Tuning a nanobody against an XRE family regulator

An arginine, with a long hydrocarbon stem and a positively charged tip, stands on a helix beside a loop of the target, an XRE family transcriptional regulator from Streptomyces.

Target sequence: MTLMAAQDRSATERSQLRDLVRDRKDVLGLSYDRLAARCVDPETGVQTVKSSWLHRLATGMAVQIPDFPMLRGLAAGLDVPLGRVQDAASAEFFGMDVVWAASGEARALVKSAETLTPTQREQLQKLLESFTRQE

Starting nanobody: QVQLQESGGGLVQAGGSLRLSCAASGRTDDINYYAWFRQTPGKEREFVAAIFKLEKWTLYADSVKGRLTISRGNAKNTVSLQMNVLKPDDTAVYYCAAYGDDDDKDSKYWGQGTQVTVSS

Modelled complex:
């Protein structure tokens, strides 16, 4: 099942993860191939992001929505906190933007799953399960 | 196709240091990174550190940051793990691993392990 089986027909171009990856890659002075090579999940010691996936992301082609091991690998490879990668992926693939409550106690995702296709909703559920399993 | 041999394990007092070494032989040109893992009896294997072939980039598990240092060894195709301020909790079998850079293929190689025992 492709993660982007249907083209998003909204006028909104969502590229928060692509932009994060591009910007960090440029700051680090890496090619996409060299970036992929260091996207190793520090929980398992295994590379979880392939060069082909990064190239597809960078050019706006359909990609599999990253699972939790891929998000950890990206965070390590980009040298940013995992939360930044999680927020960017949620924004790009599910249209969920992070806001903080006025008190600053919590953040909330401002878009609900009802704006997603059934396929996107299922994949969001898998992503959210990765957050709760991580604890 | 790649053989890994660890050395440098042993018994050491808490607060002491050890330097582990891993020598790689065979077809090492395709290796992307080397890593150290450790395993205590009854627990899952734990990632410790990695060092990458094409970059001066290293990666550490949070549990060992600041005390353990992975580096290239003096001899060609060697990797070292300098272990400082050792604690009894560092007692484990330490394994060297090598991972290939084939994007479409999961290639990994393991050494036989070297025991590190830290006494209090």

Binding was never measured; every structure and outcome here is computed. Residues are numbered sequentially along each chain, not by an antibody scheme, and all mutations are in the nanobody.

That arginine is target R38, and the nanobody's CDR2 loop initially meets it with F52 and W57. Nanobody Y33, F37, F47 and L59 lie along the neighbouring target loop, from V40 to G45. Each trial is compared with the parent sequence, the best design so far.

Trial 1. What happens with L54F, W57F and Y99R?

Prediction: Computed binding goes down sharply. In the parent sequence, W57 rests against target R38, L54 grazes target R34, and Y99 in CDR3 brushes target G45 and V46. The variant cannot be placed reliably, and no single mutation can be blamed.

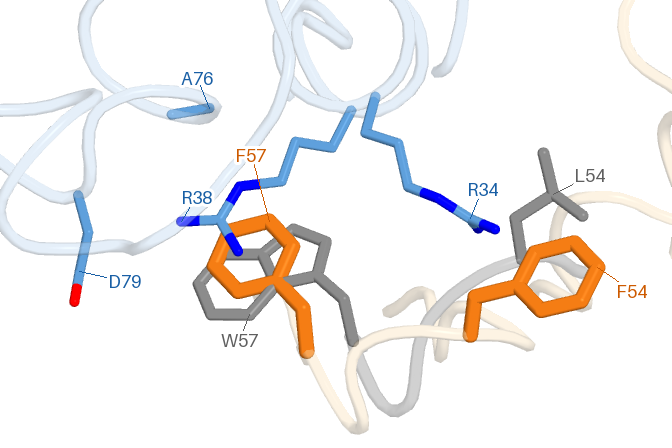
W57F and L54F near target R34, R38, A76 and D79, with old side chains gray, new ones orange and target residues blue. Here and below, any dashes link polar atoms that lie close in one sampled model; a bond that most other predictions lack is treated as absent in the text.

Trial 2. How do Y33P, Y99D and D104G fare?

Prediction: The modelled interface deteriorates greatly, leaving no dependable pose. Y33 in CDR1 normally covers target V40 and hydrogen-bonds to the target's G45 backbone, a bond proline's side chain cannot make. The two CDR3 residues have only light contacts, D104 with target K50.

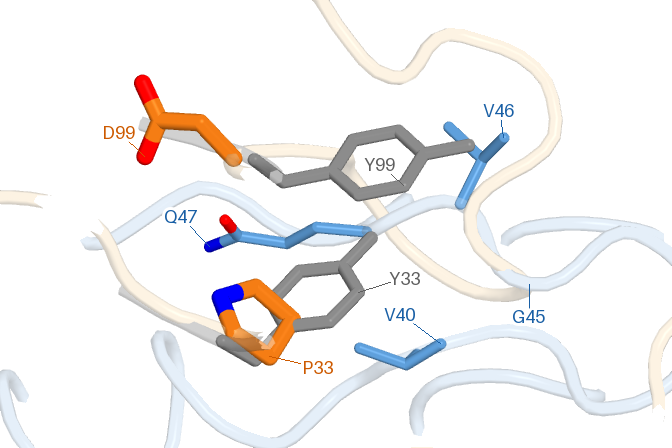
Y33P and Y99D overlaid on the earlier pose, near target V40, G45 and V46.

Trial 3. What about F52Y, L59I and D103G?

Prediction: A much weaker binder is expected, with an uncertain position. F52 and L59 flank target V40, and L59 also reaches target P42 and A76. An added hydroxyl or altered branching may fit this nonpolar patch poorly, though glycine could also loosen CDR3.

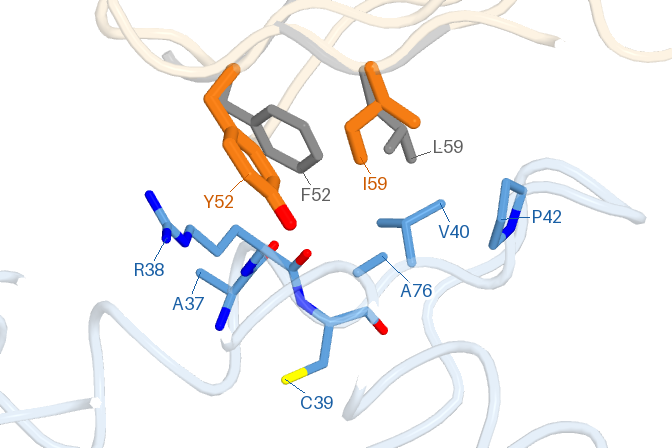
L59I and F52Y overlaid on the earlier pose, near target R38, V40, P42 and A76.

Trial 4. What do L54Y, W57R and L59D do?

Prediction: Computed binding falls steeply, and no clear pose emerges. In the old arrangement, R57 would face the like charge of target R38 and D59 would bring charge onto the nonpolar patch. Either could be costly.

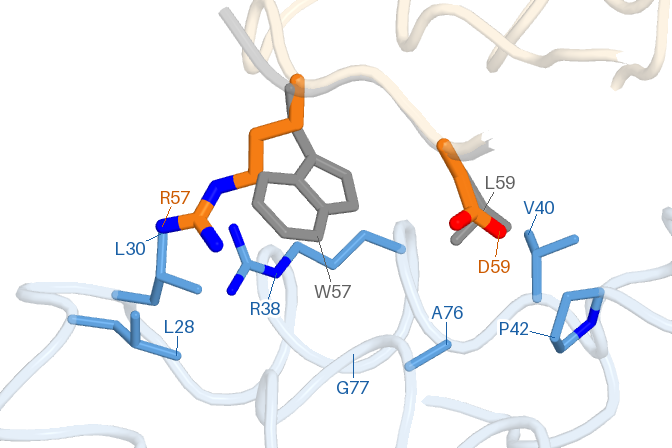
L59D and W57R overlaid on the earlier pose, near target R38, V40, P42 and A76.

Trial 5. What does Y99Q do alone?

Prediction: The modelled interface deteriorates severely. Y99 only skims target G45 and V46, yet with glutamine the nanobody has no reliable placement. Such light contacts do not explain so large a loss.

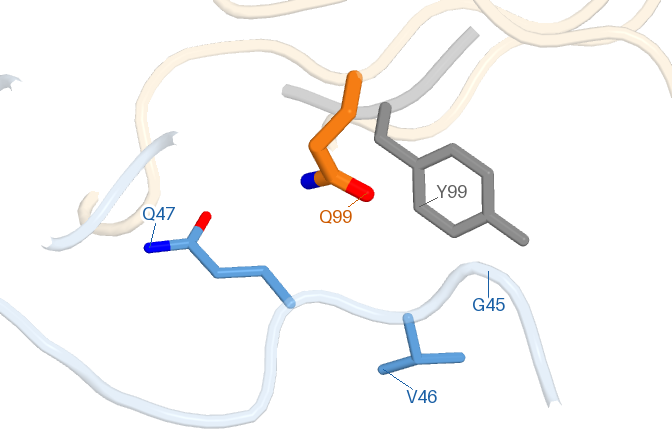
Y99Q beside target G45, V46 and Q47.

Trial 6. How do L59I, Y99H and D103E compare?

Prediction: This variant is expected to bind far more weakly. L59I reshapes a contact with target V40, and D103E lengthens a side chain near target Q47 and K50. The pose is unresolved, but trial 5 suggests that losing Y99 could suffice.

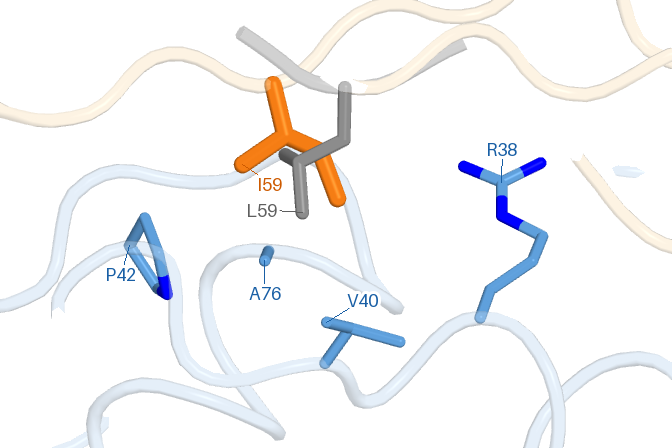
L59I near target V40, P42 and A76.

Trial 7. What follows from K56G, W57F and K105Y?

Prediction: Computed binding goes up, and this becomes the parent sequence. F57 lies against target R38 as tryptophan did, so a smaller ring appears sufficient. Positions 56 and 105 have no stable target contact before or after, leaving the gain unexplained.

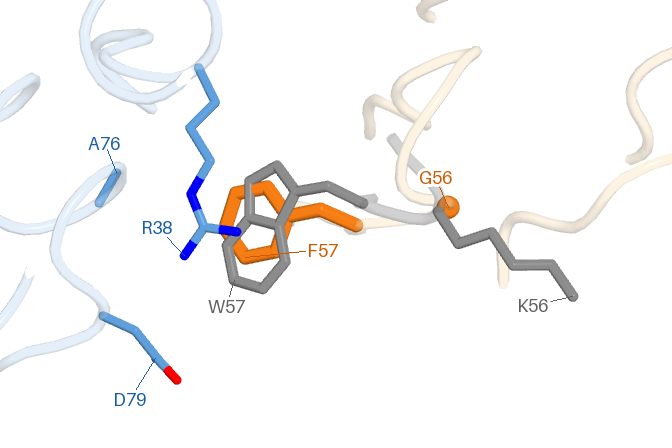
W57F and K56G, with target R38, A76 and D79.

Trial 8. What does L54F do alone?

Prediction: The modelled interface improves, and the mutation is kept. Where leucine hardly reaches target R34, phenylalanine packs against it, probably because a broad ring covers more of the arginine's stem. Both CDR2 mutations from trial 1 are now in the parent sequence.

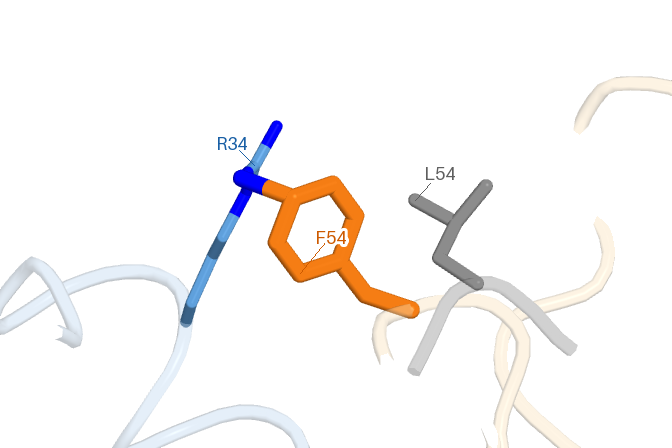
L54F beside target R34.

Trial 9. What about F57P, Y99R and Y105H?

Prediction: Computed binding drops heavily, with no trustworthy pose. In the parent sequence, Y105 now rests on target Q47 and K50. The variant alters that contact while also removing Y99 and the aromatic ring against target R38, so several causes are plausible.

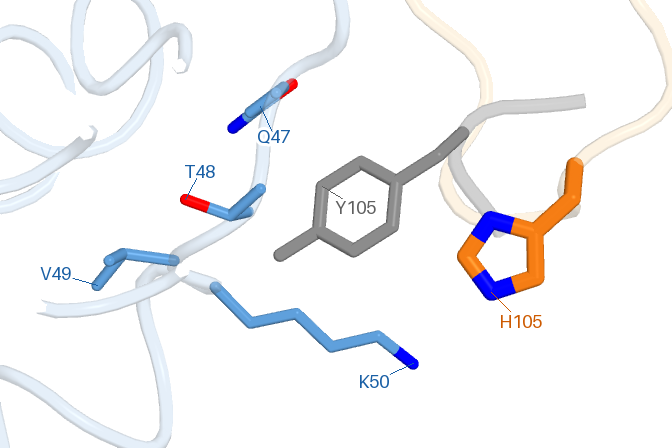
Y105H overlaid on the earlier pose, near target Q47 and K50.

Trial 10. How does Y99R fare by itself?

Prediction: It is expected to make a far weaker binder. The tyrosine's faint contacts with target G45 and V46 give way to an unsettled pose. This makes Y99R a likely contributor in trials 1 and 9.

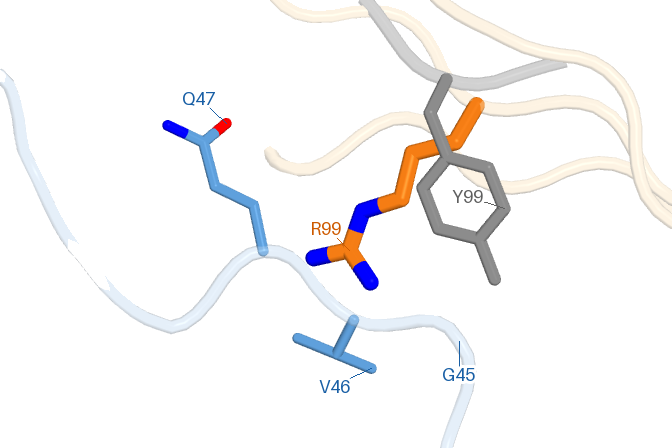
Y99R beside target G45, V46 and Q47.

Trial 11. What is the effect of D30S?

Prediction: Computed binding is essentially unchanged, and the parent sequence stays. Neither side chain at this CDR1 position steadily touches the target. Elsewhere, framework D62 comes near the similarly negative target E43.

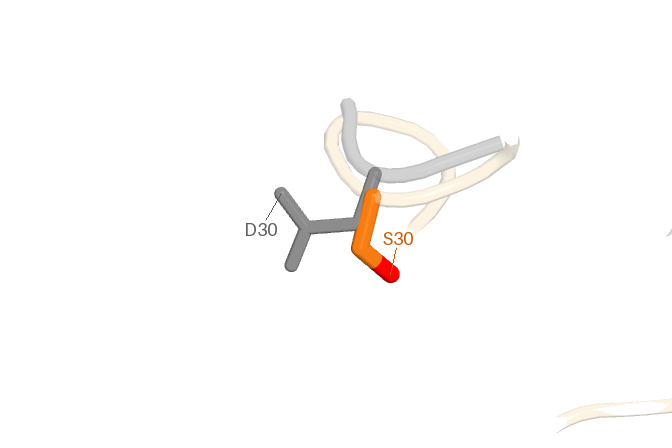
D30S, with no target residue close enough to draw.

Trial 12. What happens with E55D, Y99R and S107Y?

Prediction: The modelled interface holds about level, and the mutations are not kept. E55, originally paired with target R34, by now only grazes target L30, whereas the shorter D55 forms a salt bridge with target R38. R99 hydrogen-bonds to target Q47, and Y107 lies on target G45 and bonds to its backbone, while nanobody N32 and Y33 lose their bonds to the target backbone. Y99 is thus replaceable in this setting, perhaps because the new contacts compensate.

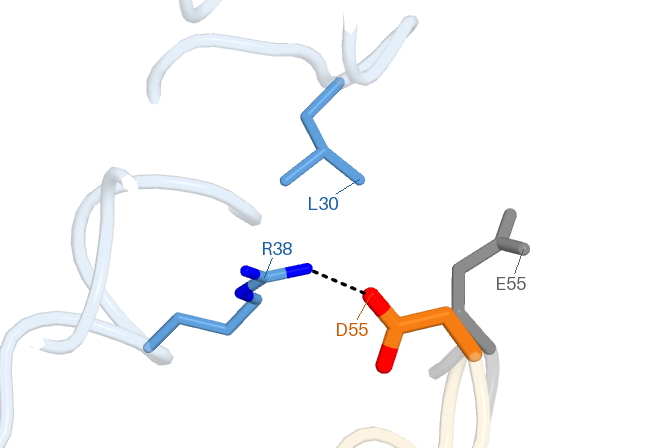
E55D near target L30 and R38.

Trial 13. What does K53F do?

Prediction: Computed binding goes down a long way. Neither residue at this CDR2 position holds a target contact. Nanobody D62 approaches target E43, but it also does so in the two neutral trials, so the contacts offer no clear cause.

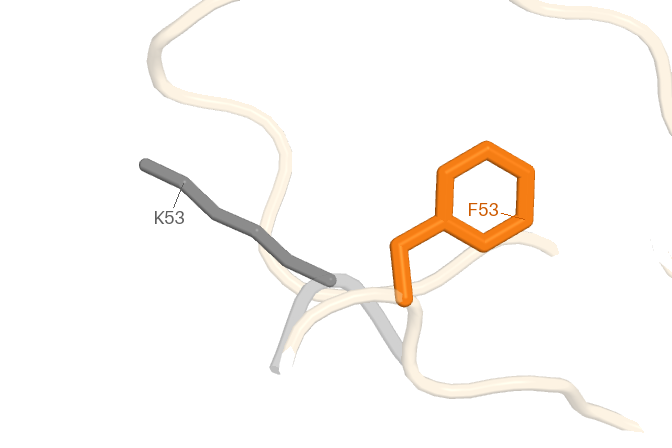
K53F, with no target residue near enough to show.

Trial 14. How do Y33W, F57Y and Y99I fare?

Prediction: The modelled interface deteriorates markedly, and placement becomes uncertain. Tryptophan adds bulk by target V40, tyrosine adds a hydroxyl by target R38, and isoleucine replaces the ring by target G45. Losing Y99 may again be enough.

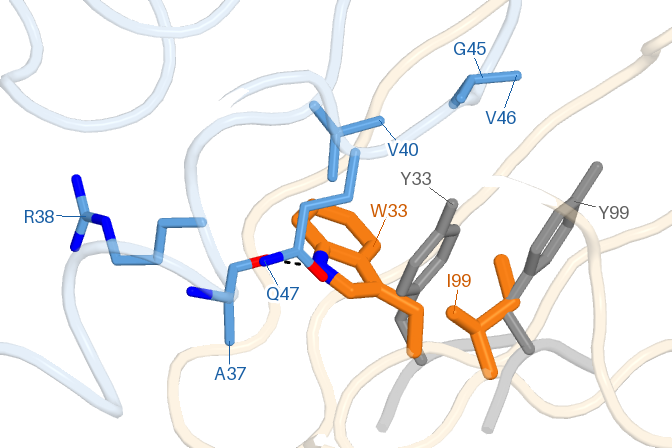
Y33W and Y99I near target V40, G45 and V46.

Trial 15. What about N32D, F57R and Y105E?

Prediction: A much weaker binder is expected, without a settled pose. Aspartate may not preserve the hydrogen bond from N32 to the target's A37 backbone, and the rings against target R38, Q47 and K50 disappear. As in trial 4, R57 may repel target R38.

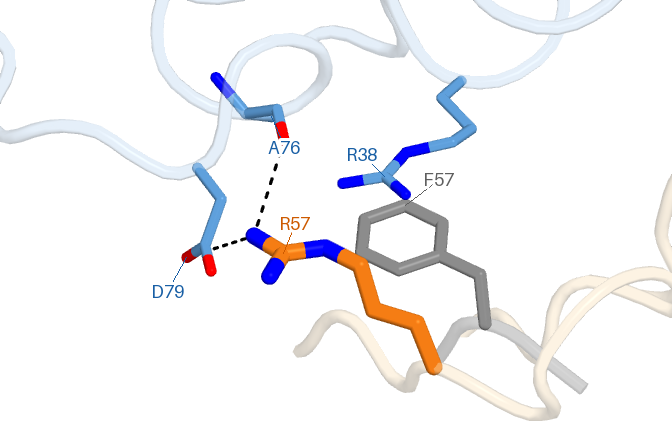
F57R near target R38, A76 and D79.

Trial 16. What follows from Y33A, E55D and D101S?

Prediction: Computed binding rises, and all three enter the parent sequence. D55 again trades a glancing contact with target L30 for a salt bridge with target R38, and nanobody F54 now packs against target L30. A33 gives up the tyrosine's contacts, N32 exchanges its hydrogen bond for packing on target A37, and position 101 still has no steady partner. The salt bridge plausibly helps, but no trial isolates it.

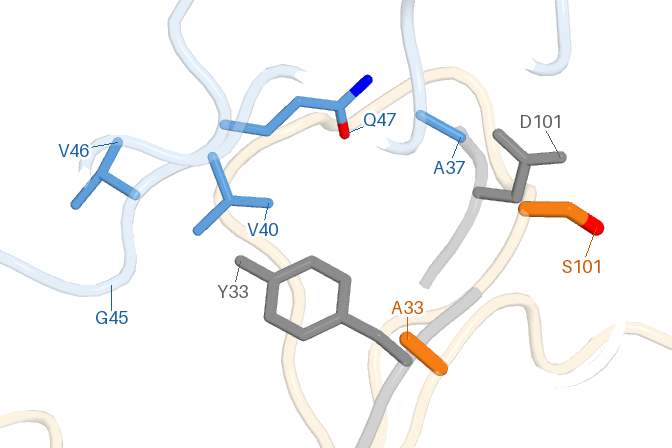
Y33A and D101S, with target A37, V40, G45 and Q47.

Trial 17. What do D55I, F57M and Y99S do?

Prediction: The modelled interface deteriorates drastically, with no reliable pose. Isoleucine cannot form the salt bridge, and methionine lacks the ring that meets target R38 and D79. Serine is probably too short to replace Y99, which in this parent sequence lies on target G45 and hydrogen-bonds to its backbone.

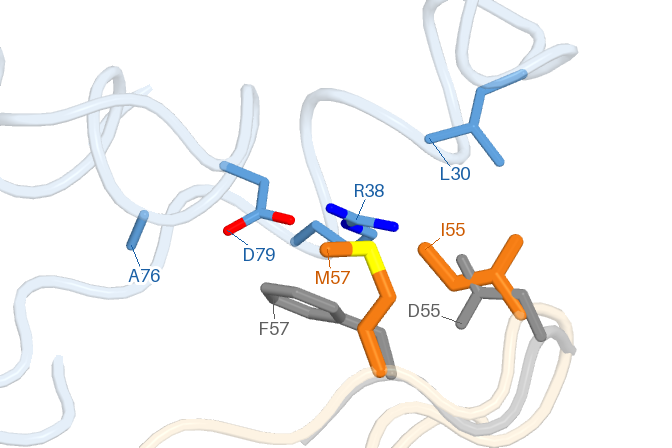
F57M and D55I overlaid on the earlier pose, near target L30, R38 and D79.

The best design comes from trial 16 and is predicted to bind far better than the start. It carries Y33A, L54F, E55D, K56G, W57F, D101S and K105Y.

Final sequence: QVQLQESGGGLVQAGGSLRLSCAASGRTDDINAYAWFRQTPGKEREFVAAIFKFDGFTLYADSVKGRLTISRGNAKNTVSLQMNVLKPDDTAVYYCAAYGSDDDYDSKYWGQGTQVTVSS

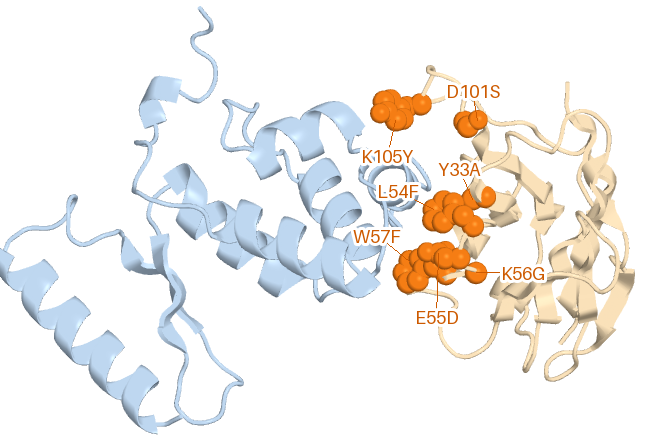
The final complex, with the target pale blue, the nanobody pale orange and side chains that differ from the start as orange spheres.

The predictions favor surrounding target R38 with aromatic rings, from nanobody F52, F54 and F57, and pairing its charge with a short acid, D55. F54, the only improvement isolated by a single mutation, also covers target L30, R34 and A37. Along the target loop, they favor nonpolar side chains at nanobody positions 37, 47 and 59, with Y99 against target G45 and Y105 against target Q47 and K50. Nanobody position 33 can be small, at least alongside its companion mutations.

They disfavor K53F and replacing Y99 without compensating contacts, although neither residue looks important from the starting contacts. Arginine at nanobody position 57, and aspartate or isoleucine at 59, also seem best avoided, though that evidence comes only from combined mutations.